# Changing an antibody against Arabidopsis At4g17700

Our target is the uncharacterized protein At4g17700 from Arabidopsis thaliana: MEEYEFLVRVREAGGFDIEHLMDTKPSSCVIGCREFDNNDDYNAHIVLFARMGIHKYNMIQGTNLQLSCVEKYNYRSPRVYSAFYITLIAKDPDACNSLVTFQTRVVEEGFNMTKLSCNIARPKPGPQENAALPRHSVDLEPVDVFYKGSLPEWPPEDAFNDNI

We start from this antibody Fv, numbered sequentially along each chain: VH: EVQLVESGGGVVQPGRSLRLSCSASGFTFSDYAMSWVRQAPGKGLEWVAYISYDGSNTYYPDSVKGRFTISRDNSKNTLFLQMDSLRPEDTGVYFCAREWDYDYFDYWGQGTPVTVSS VL: DIQMTQSPSSLSASVGDRVTITCRASQDISNWLTWYQQTPGKAPKLLIYDASNLQTGVPSRFSGSGSGTDYTFTISSLQPEDIATYYCQQYYNLPYTFGQGTKLQIT

In silico complex, binder last:
């Protein structure tokens, strides 16, 4: 299968649930699927990106969703950017702490996180099966600690448009 | 800072060939996919060729497939479009454009005019 | 091929007006859409990518929104330098396809 044809199939599946496509992936295609692992050296970046997506959604929708854990992520890393499709569990305190499966796409442009953008941040479409903390909960710091991080500066508010 | 400069356009008769060049500077050329996009006089934009960062993948719309060939020389930071069997409907301004590997075009050259007429 | 239909084809407005241009795709393109500005005699310039993300250095009066098949480009307060033709483009699938353009003029 040509790389372009595979990428179109990934786009048609929405990018978040692509495990069923991976047996047809061309070797030239830099795409990976990962279960989230607390011991991965990249965990802090994925958690930051997950919080970024939730924050954008909360600002636009006027909600107060909180990150409970990251479930999985898919990445595509061509030479000059990386795109991360993150599936996570959020908690809604305003809905009796109900759990919501949530999806966010975050793009890192350039090297060393010089530019971050988020263009998808939403509850997973379709019926919410009883979303539950999966095999284990990741101990995540509260949202206010997130704002104290040493990671790259947040893009301006206009970088988070209202098309979620 | 990113600069793309097209050259090699001109006036040719139908059935003839023309080779366009695009000189790139201000970025690492070998990291980016590239495309050619054309614009007929007073008309909209039409994508006409794609090439991957290393040249291993090329794609064309049906309107030019088999007649146009995109290529690149990464050691010279140069993109090429070989246009064979030119037709009057190929008339237009030809832009080279930088892209994010099957993604959008973030920088465009100023274009080189091509006129195919008898 | 995915057809992109822009509306209107031309538009006149006054400085300070809010301007809205729409783009409809023949199928769901899931926000894989750009907006370009082309001033007369010049190359297109990227304004908005992924339907809503503003390119670096683009003034904040420009915005994009929409999902699925229907997308909107907005200039919140028209400036004299915004005289141009505006194009949407999908990059969901090859061939990349563009809308027919919207020519914006100032009265």
């Amino acid at each position: 299968m040509e790389e372009y044809e595979f990428l179109v199939r990934v786009r048609e599946a929405g990018g978040f649930d692509i495990e069923h496509l991976m047996d047809t992936k061309p070797s030239s295609c830099v795409i990976g699927c990962r279960e989230f692992d607390n011991n991965d050296d990249y965990n802090a970046h994925i958690v930051l990106f997950a919080r970024m997506g939730i924050h954008k959604y909360n600002m636009i929708q006027g909600t107060n969703l909180q990150l409970s854990c990251v479930e999985k992520y898919n990445y595509r890393s061509p030479r000059v950017y990386s795109a991360f499709y993150i599936t996570l569990i959020a908690k809604d305190p305003d809905a009796c702490n109900s759990l919501v499966t949530f999806q966010t796409r975050v793009v890192e442009e350039g090297f060393n996180m010089t530019k971050l953008s988020c263009n998808i941040a939403r509850p997973k479409p379709g019926p919410q099966e009883n979303a539950a903390l999966p095999r284990h909960s990741v101990d995540l710091e509260p949202v206010d600690v997130f704002y104290k991080g040493s990671l790259p500066e947040w893009p301006p508010e206009d970088a988070f448009n209202d098309n979620i | 800072e990113v600069q793309l400069v097209e050259s090699g356009g001109g006036v040719v008769q139908p059935g003839r060939s023309l080779r366009l060049s695009c000189s790139a500077s201000g970025f690492t050329f070998s990291d980016y996919a590239m495309s050619w996009v054309r614009q007929a006089p007073g008309k909209g934009l039409e994508w006409v060729a794609y090439i991957s960062y290393d040249g291993s993948n090329t794609y064309y719309p049906d309107s030019v497939k088999g007649r146009f060939t995109i290529s690149r020389d990464n050691s010279k930071n140069t993109l090429f479009l070989q246009m064979d069997s030119l037709r009057p409907e190929d008339t237009g301004v030809y832009f080279c454009a930088r892209e994010w590997d099957y993604d959008y075009f973030d920088y465009w050259g100023q274009g080189t005019p091509v006129t195919v007429s008898s | 091929d995915i057809q992109m239909t822009q509306s209107p084809s031309s538009l006149s407005a006054s400085v300070g007006d809010r301007v809205t241009i729409t783009c409809r795709a023949s199928q769901d393109i899931s926000n894989w859409l750009t907006w370009y500005q082309q001033t007369p005699g010049k190359a297109p310039k990227l304004l908005i990518y992924d339907a809503s993300n503003l390119q670096t250095g683009v003034p904040s009066r420009f915005s994009g929104s929409g999902s699925g098949t229907d997308y909107t480009f907005t200039i919140s307060s028209l400036q004299p330098e915004d005289i141009a033709t505006y194009y949407c483009q999908q990059y969901y699938n090859l061939p990349y396809t563009f809308g027919q353009g919207t020519k914006l003029q100032i009265t």

The structures here are computed rather than measured, so read every effect on binding as a prediction.

## Heavy Y59W and D103E, light W32Y

We begin with heavy Y59W, heavy D103E and light W32Y, and predicted binding stays equally poor. Neither this variant nor the starting antibody settles into a reliable pose, so we have no contacts to compare.

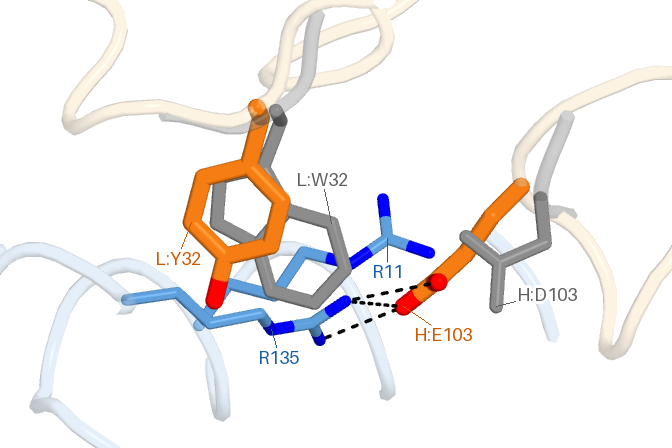
Heavy D103E and light W32Y near target Arg11 and Arg135 (blue), with old side chains (gray) overlaid on the new (orange). In every panel, a dashed line is a polar contact in that particular model; the discussion ignores those that don't recur across predictions.

## Heavy D103E, light W32Y and L94W

Combining heavy D103E and light W32Y with light L94W leaves the prediction about level. The placement on the target remains uncertain, and we keep the starting design.

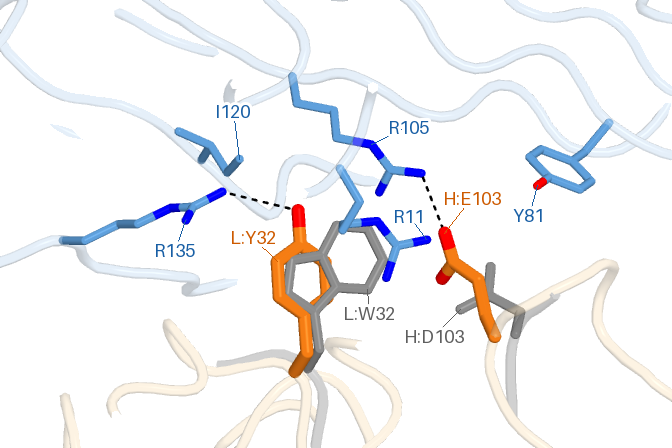
Heavy D103E and light W32Y, old binder overlaid, near target Arg11, Tyr81, Arg105, Ile120 and Arg135.

## Heavy D103Y, light W32Y and D50E

With heavy D103Y, light W32Y and light D50E, predicted affinity is as poor as before. Trading acid for an aromatic ring in CDR-H3, alongside these light changes, yields no dependable pose.

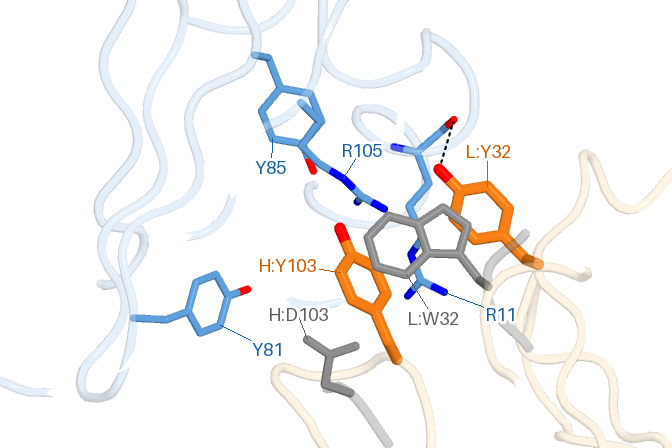
Heavy D103Y and light W32Y beside target Arg11, Tyr81, Tyr85 and Arg105.

## Heavy D103E, light N31Y and W32Y

Now take heavy D103E with light N31Y and W32Y. Predicted binding is far stronger, making this the best design so far.

A defined interface appears. Heavy Glu103 forms a salt bridge with target Arg11 and a hydrogen bond to target Tyr81, plausibly helped by reaching farther than aspartate. Light Tyr32 rests against the same arginine and hydrogen-bonds to target Tyr85.

Yet both changes appeared earlier without benefit, and light Tyr31 makes no consistent contact. The contacts don't explain why this particular trio succeeds, so we credit the combination.

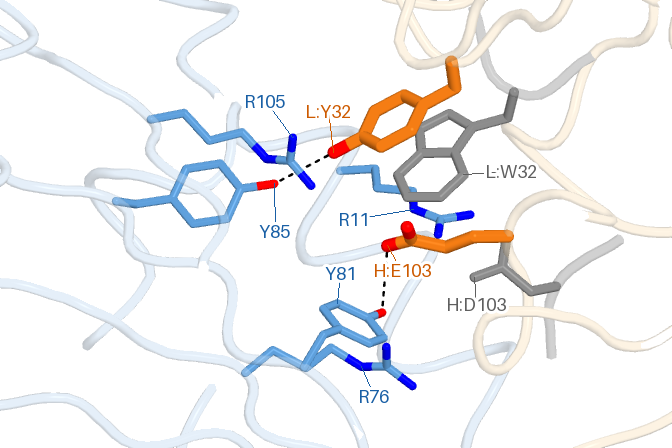
Heavy D103E and light W32Y among target Arg11, Arg76, Tyr81, Tyr85 and Arg105.

## Heavy A33G and Y53W, light Y31N

Heavy A33G and Y53W with light Y31N come out about even in the prediction, and we set them aside. Either ring at heavy 53 lies against target Arg79, heavy 33 stays out of contact, and light Asn31 grazes target Pro134 through His136. The pose shifts, with heavy Glu103 exchanging target Arg11 for Arg135, perhaps a balanced trade.

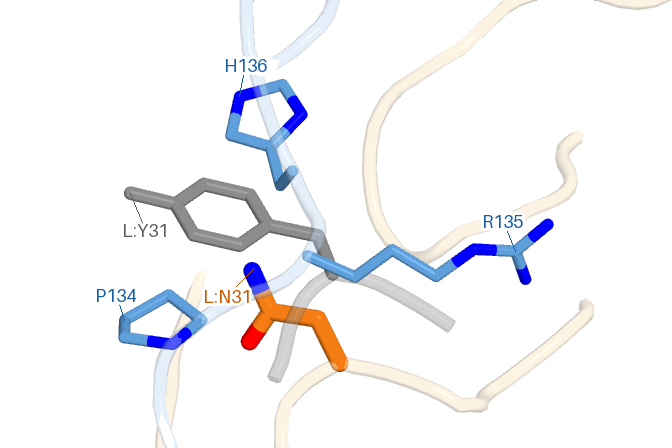
Light Y31N beside target Pro134, Arg135 and His136.

## Heavy S52K, light S30Y, Y31D and N53T

Heavy S52K together with light S30Y, Y31D and N53T is favored by the calculation, and we carry all four forward.

Two serines without steady contacts give way to longer side chains: heavy Lys52 pairs with target Glu3, and light Tyr30 leans on target Glu12. Heavy Glu103 also gains a salt bridge to target Arg76. Light 31 remains unengaged, while light 53 moves its glancing contact from target Ser117 to Asn119. The added charge pairs and packing may explain the gain, though no change is isolated.

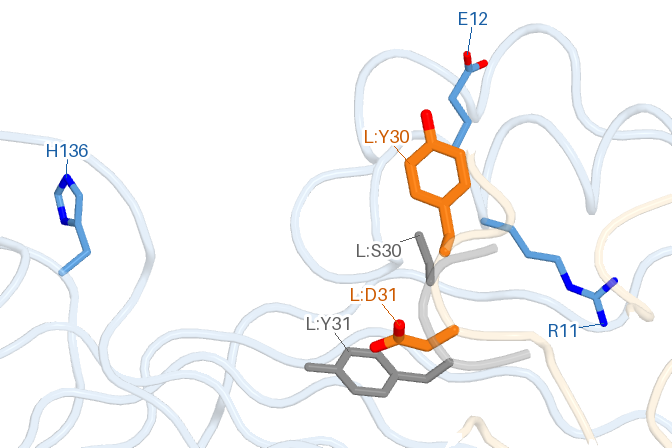
Light Y31D and S30Y near target Arg11, Glu12 and His136.

## Light Y32D

For light Y32D alone, predicted affinity is lower. Aspartate makes salt bridges with target Arg11 and Arg135, but the ring that lay against Arg11 is gone, and heavy Glu103 loses its own bridge to that arginine. The two acids may compete for one partner, whereas a ring and an acid can share it. We keep tyrosine.

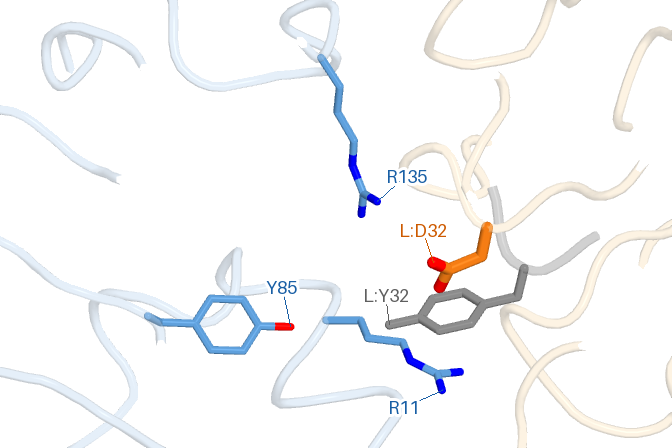
Light Y32D with target Arg11, Tyr85 and Arg135.

## Heavy E99V and W100R

Heavy E99V plus W100R leaves predicted binding essentially unchanged, so we don't adopt the pair. Heavy 99 has no steady partner either way. Heavy Arg100 preserves tryptophan's packing against target Val80 and Tyr81 and adds a salt bridge to target Glu109. However, it approaches the positive target Arg105, and heavy Glu103 loses both its bridges, which may cancel the benefit.

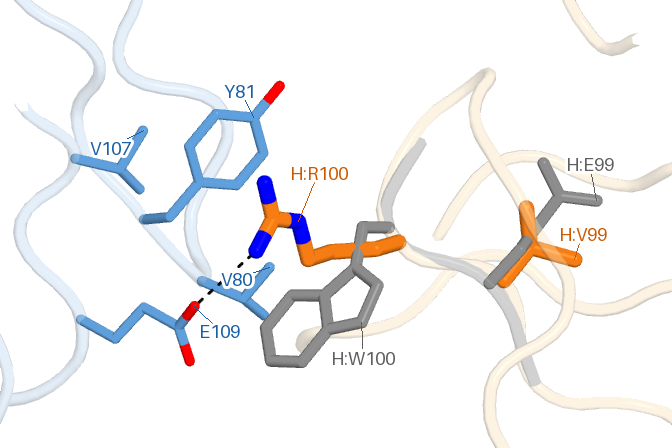
Heavy W100R and E99V, old binder overlaid, near target Val80, Tyr81, Val107 and Glu109.

## Heavy W100R, light Q55E

Paired with light Q55E, heavy W100R comes out slightly ahead in the prediction, and this variant becomes the best design so far. Arginine again keeps the packing and reaches target Glu109, now without crowding target Arg105 or costing heavy Glu103 its bridges. That could explain the small gain, although light Glu55, which like glutamine makes no lasting contact, may contribute indirectly.

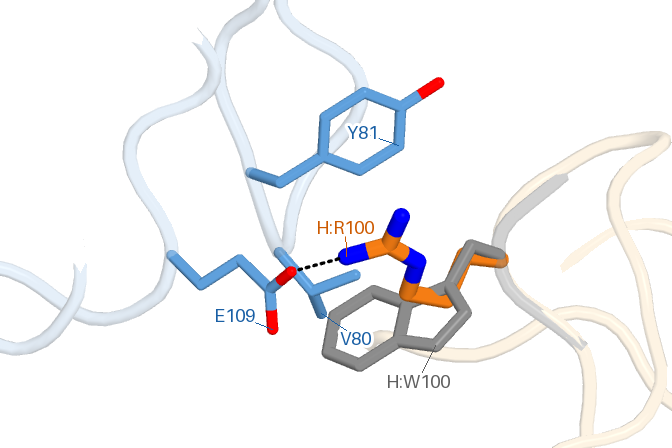
Heavy W100R, old binder overlaid, beside target Val80, Tyr81 and Glu109.

## Heavy D54E, light D28G

The calculation is largely indifferent to heavy D54E with light D28G. Heavy Glu54 reaches target Arg79 for packing and a salt bridge that aspartate lacked, while light 28 stays out of contact. A charge pair on a target loop may barely repay the cost of shedding water. We keep neither change.

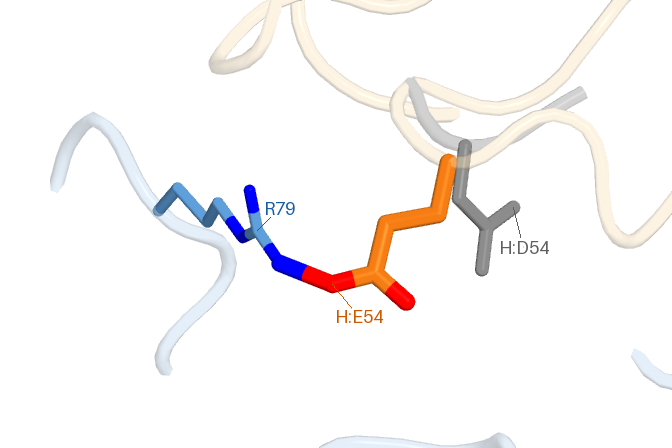
Heavy D54E beside target Arg79.

## Light D28G and T53Y

With light D28G and T53Y, predicted binding is probably weaker, and we leave both behind. Light Gly28 now brushes target His136. Where light Thr53 only skimmed target Asn119, tyrosine lies against target Asn119 and Pro142 through Asp144, and hydrogen-bonds to the nearby backbone. These added contacts don't explain the likely loss.

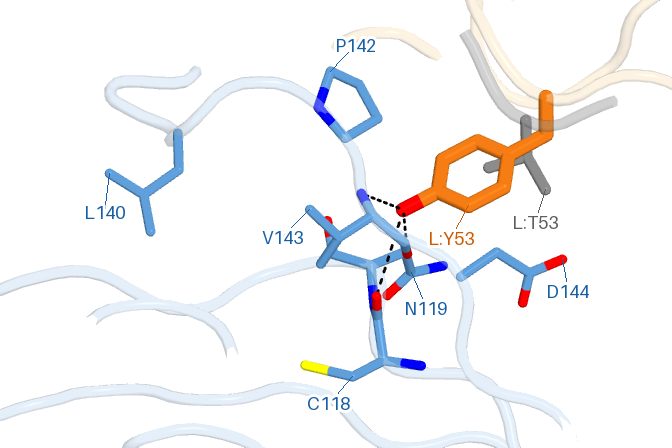
Light T53Y among target Cys118, Asn119, Leu140, Pro142, Val143 and Asp144.

## Heavy Y32W

Heavy Y32W makes little difference to predicted affinity. Both rings sit against target Val80, suggesting that tyrosine already covers this small hydrophobic side chain adequately. Tyrosine stays.

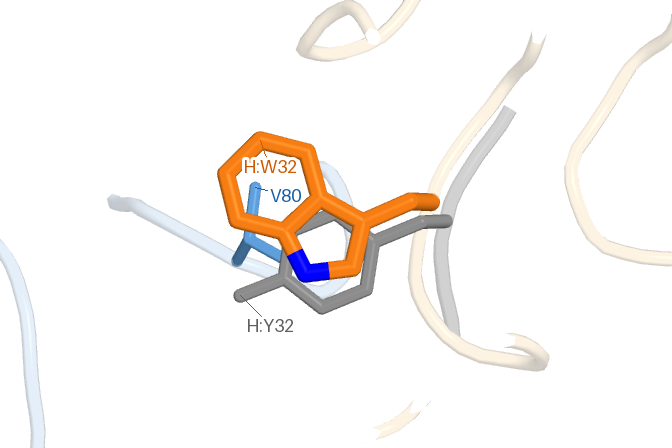
Heavy Y32W next to target Val80.

## Light L94M

Light L94M is computed to be roughly neutral. Methionine meets target Tyr4 as leucine does and adds a backbone hydrogen bond, while heavy Tyr102 loses its hydrogen bond to target Glu3. Either hydrophobic side chain seems to serve, and we retain leucine.

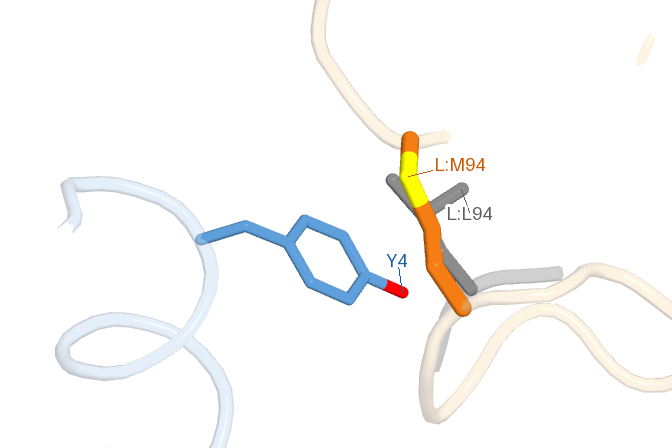
Light L94M beside target Tyr4.

## Heavy Y32W, light D31S

Heavy Y32W with light D31S roughly ties the best design so far in the prediction. The larger ring again covers target Val80, and neither residue at light 31 holds a contact. New hydrogen bonds from light Ser52 and Thr56 bring no evident benefit, so we take neither change.

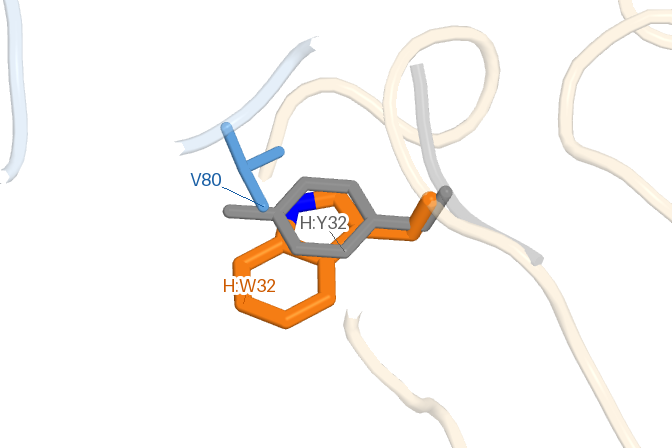
Heavy Y32W with target Val80.

## What the predictions favor

The overall best design carries heavy S52K, W100R and D103E with light S30Y, N31D, W32Y, N53T and Q55E. Its predicted binding is far stronger than the starting antibody's, though the modeled interface is only moderately certain.

Here is its sequence: VH: EVQLVESGGGVVQPGRSLRLSCSASGFTFSDYAMSWVRQAPGKGLEWVAYIKYDGSNTYYPDSVKGRFTISRDNSKNTLFLQMDSLRPEDTGVYFCARERDYEYFDYWGQGTPVTVSS VL: DIQMTQSPSSLSASVGDRVTITCRASQDIYDYLTWYQQTPGKAPKLLIYDASTLETGVPSRFSGSGSGTDYTFTISSLQPEDIATYYCQQYYNLPYTFGQGTKLQIT

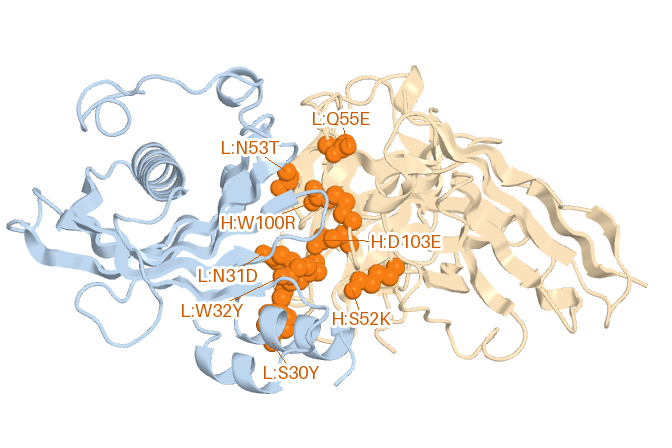
The whole complex, with the target pale blue, the binder pale orange and side chains changed from the start as orange spheres.

So what does this target want? The predictions favor surrounding target Arg11 with an acid at heavy 103, aromatic rings at light 32 and 92, and backbone hydrogen bonds. They also favor complementary charges: heavy Glu103 toward target Arg76, heavy Asp31 toward target Arg79, light Asp50 toward target Arg105, heavy Lys52 toward target Glu3 and, more tentatively, heavy Arg100 toward target Glu109. Heavy Tyr59, heavy Tyr102 and a hydrophobic residue at light 94 cover target Tyr4, while rings at heavy 53 and 32 meet target Arg79 and Val80.

Most of these preferences are inferred from contacts or grouped changes. The calculations argue against aspartate at light 32, and probably against tyrosine at light 53 combined with glycine at light 28. They give little reason to enlarge rings that already fit, or to add a salt bridge at the expense of those made by heavy Glu103.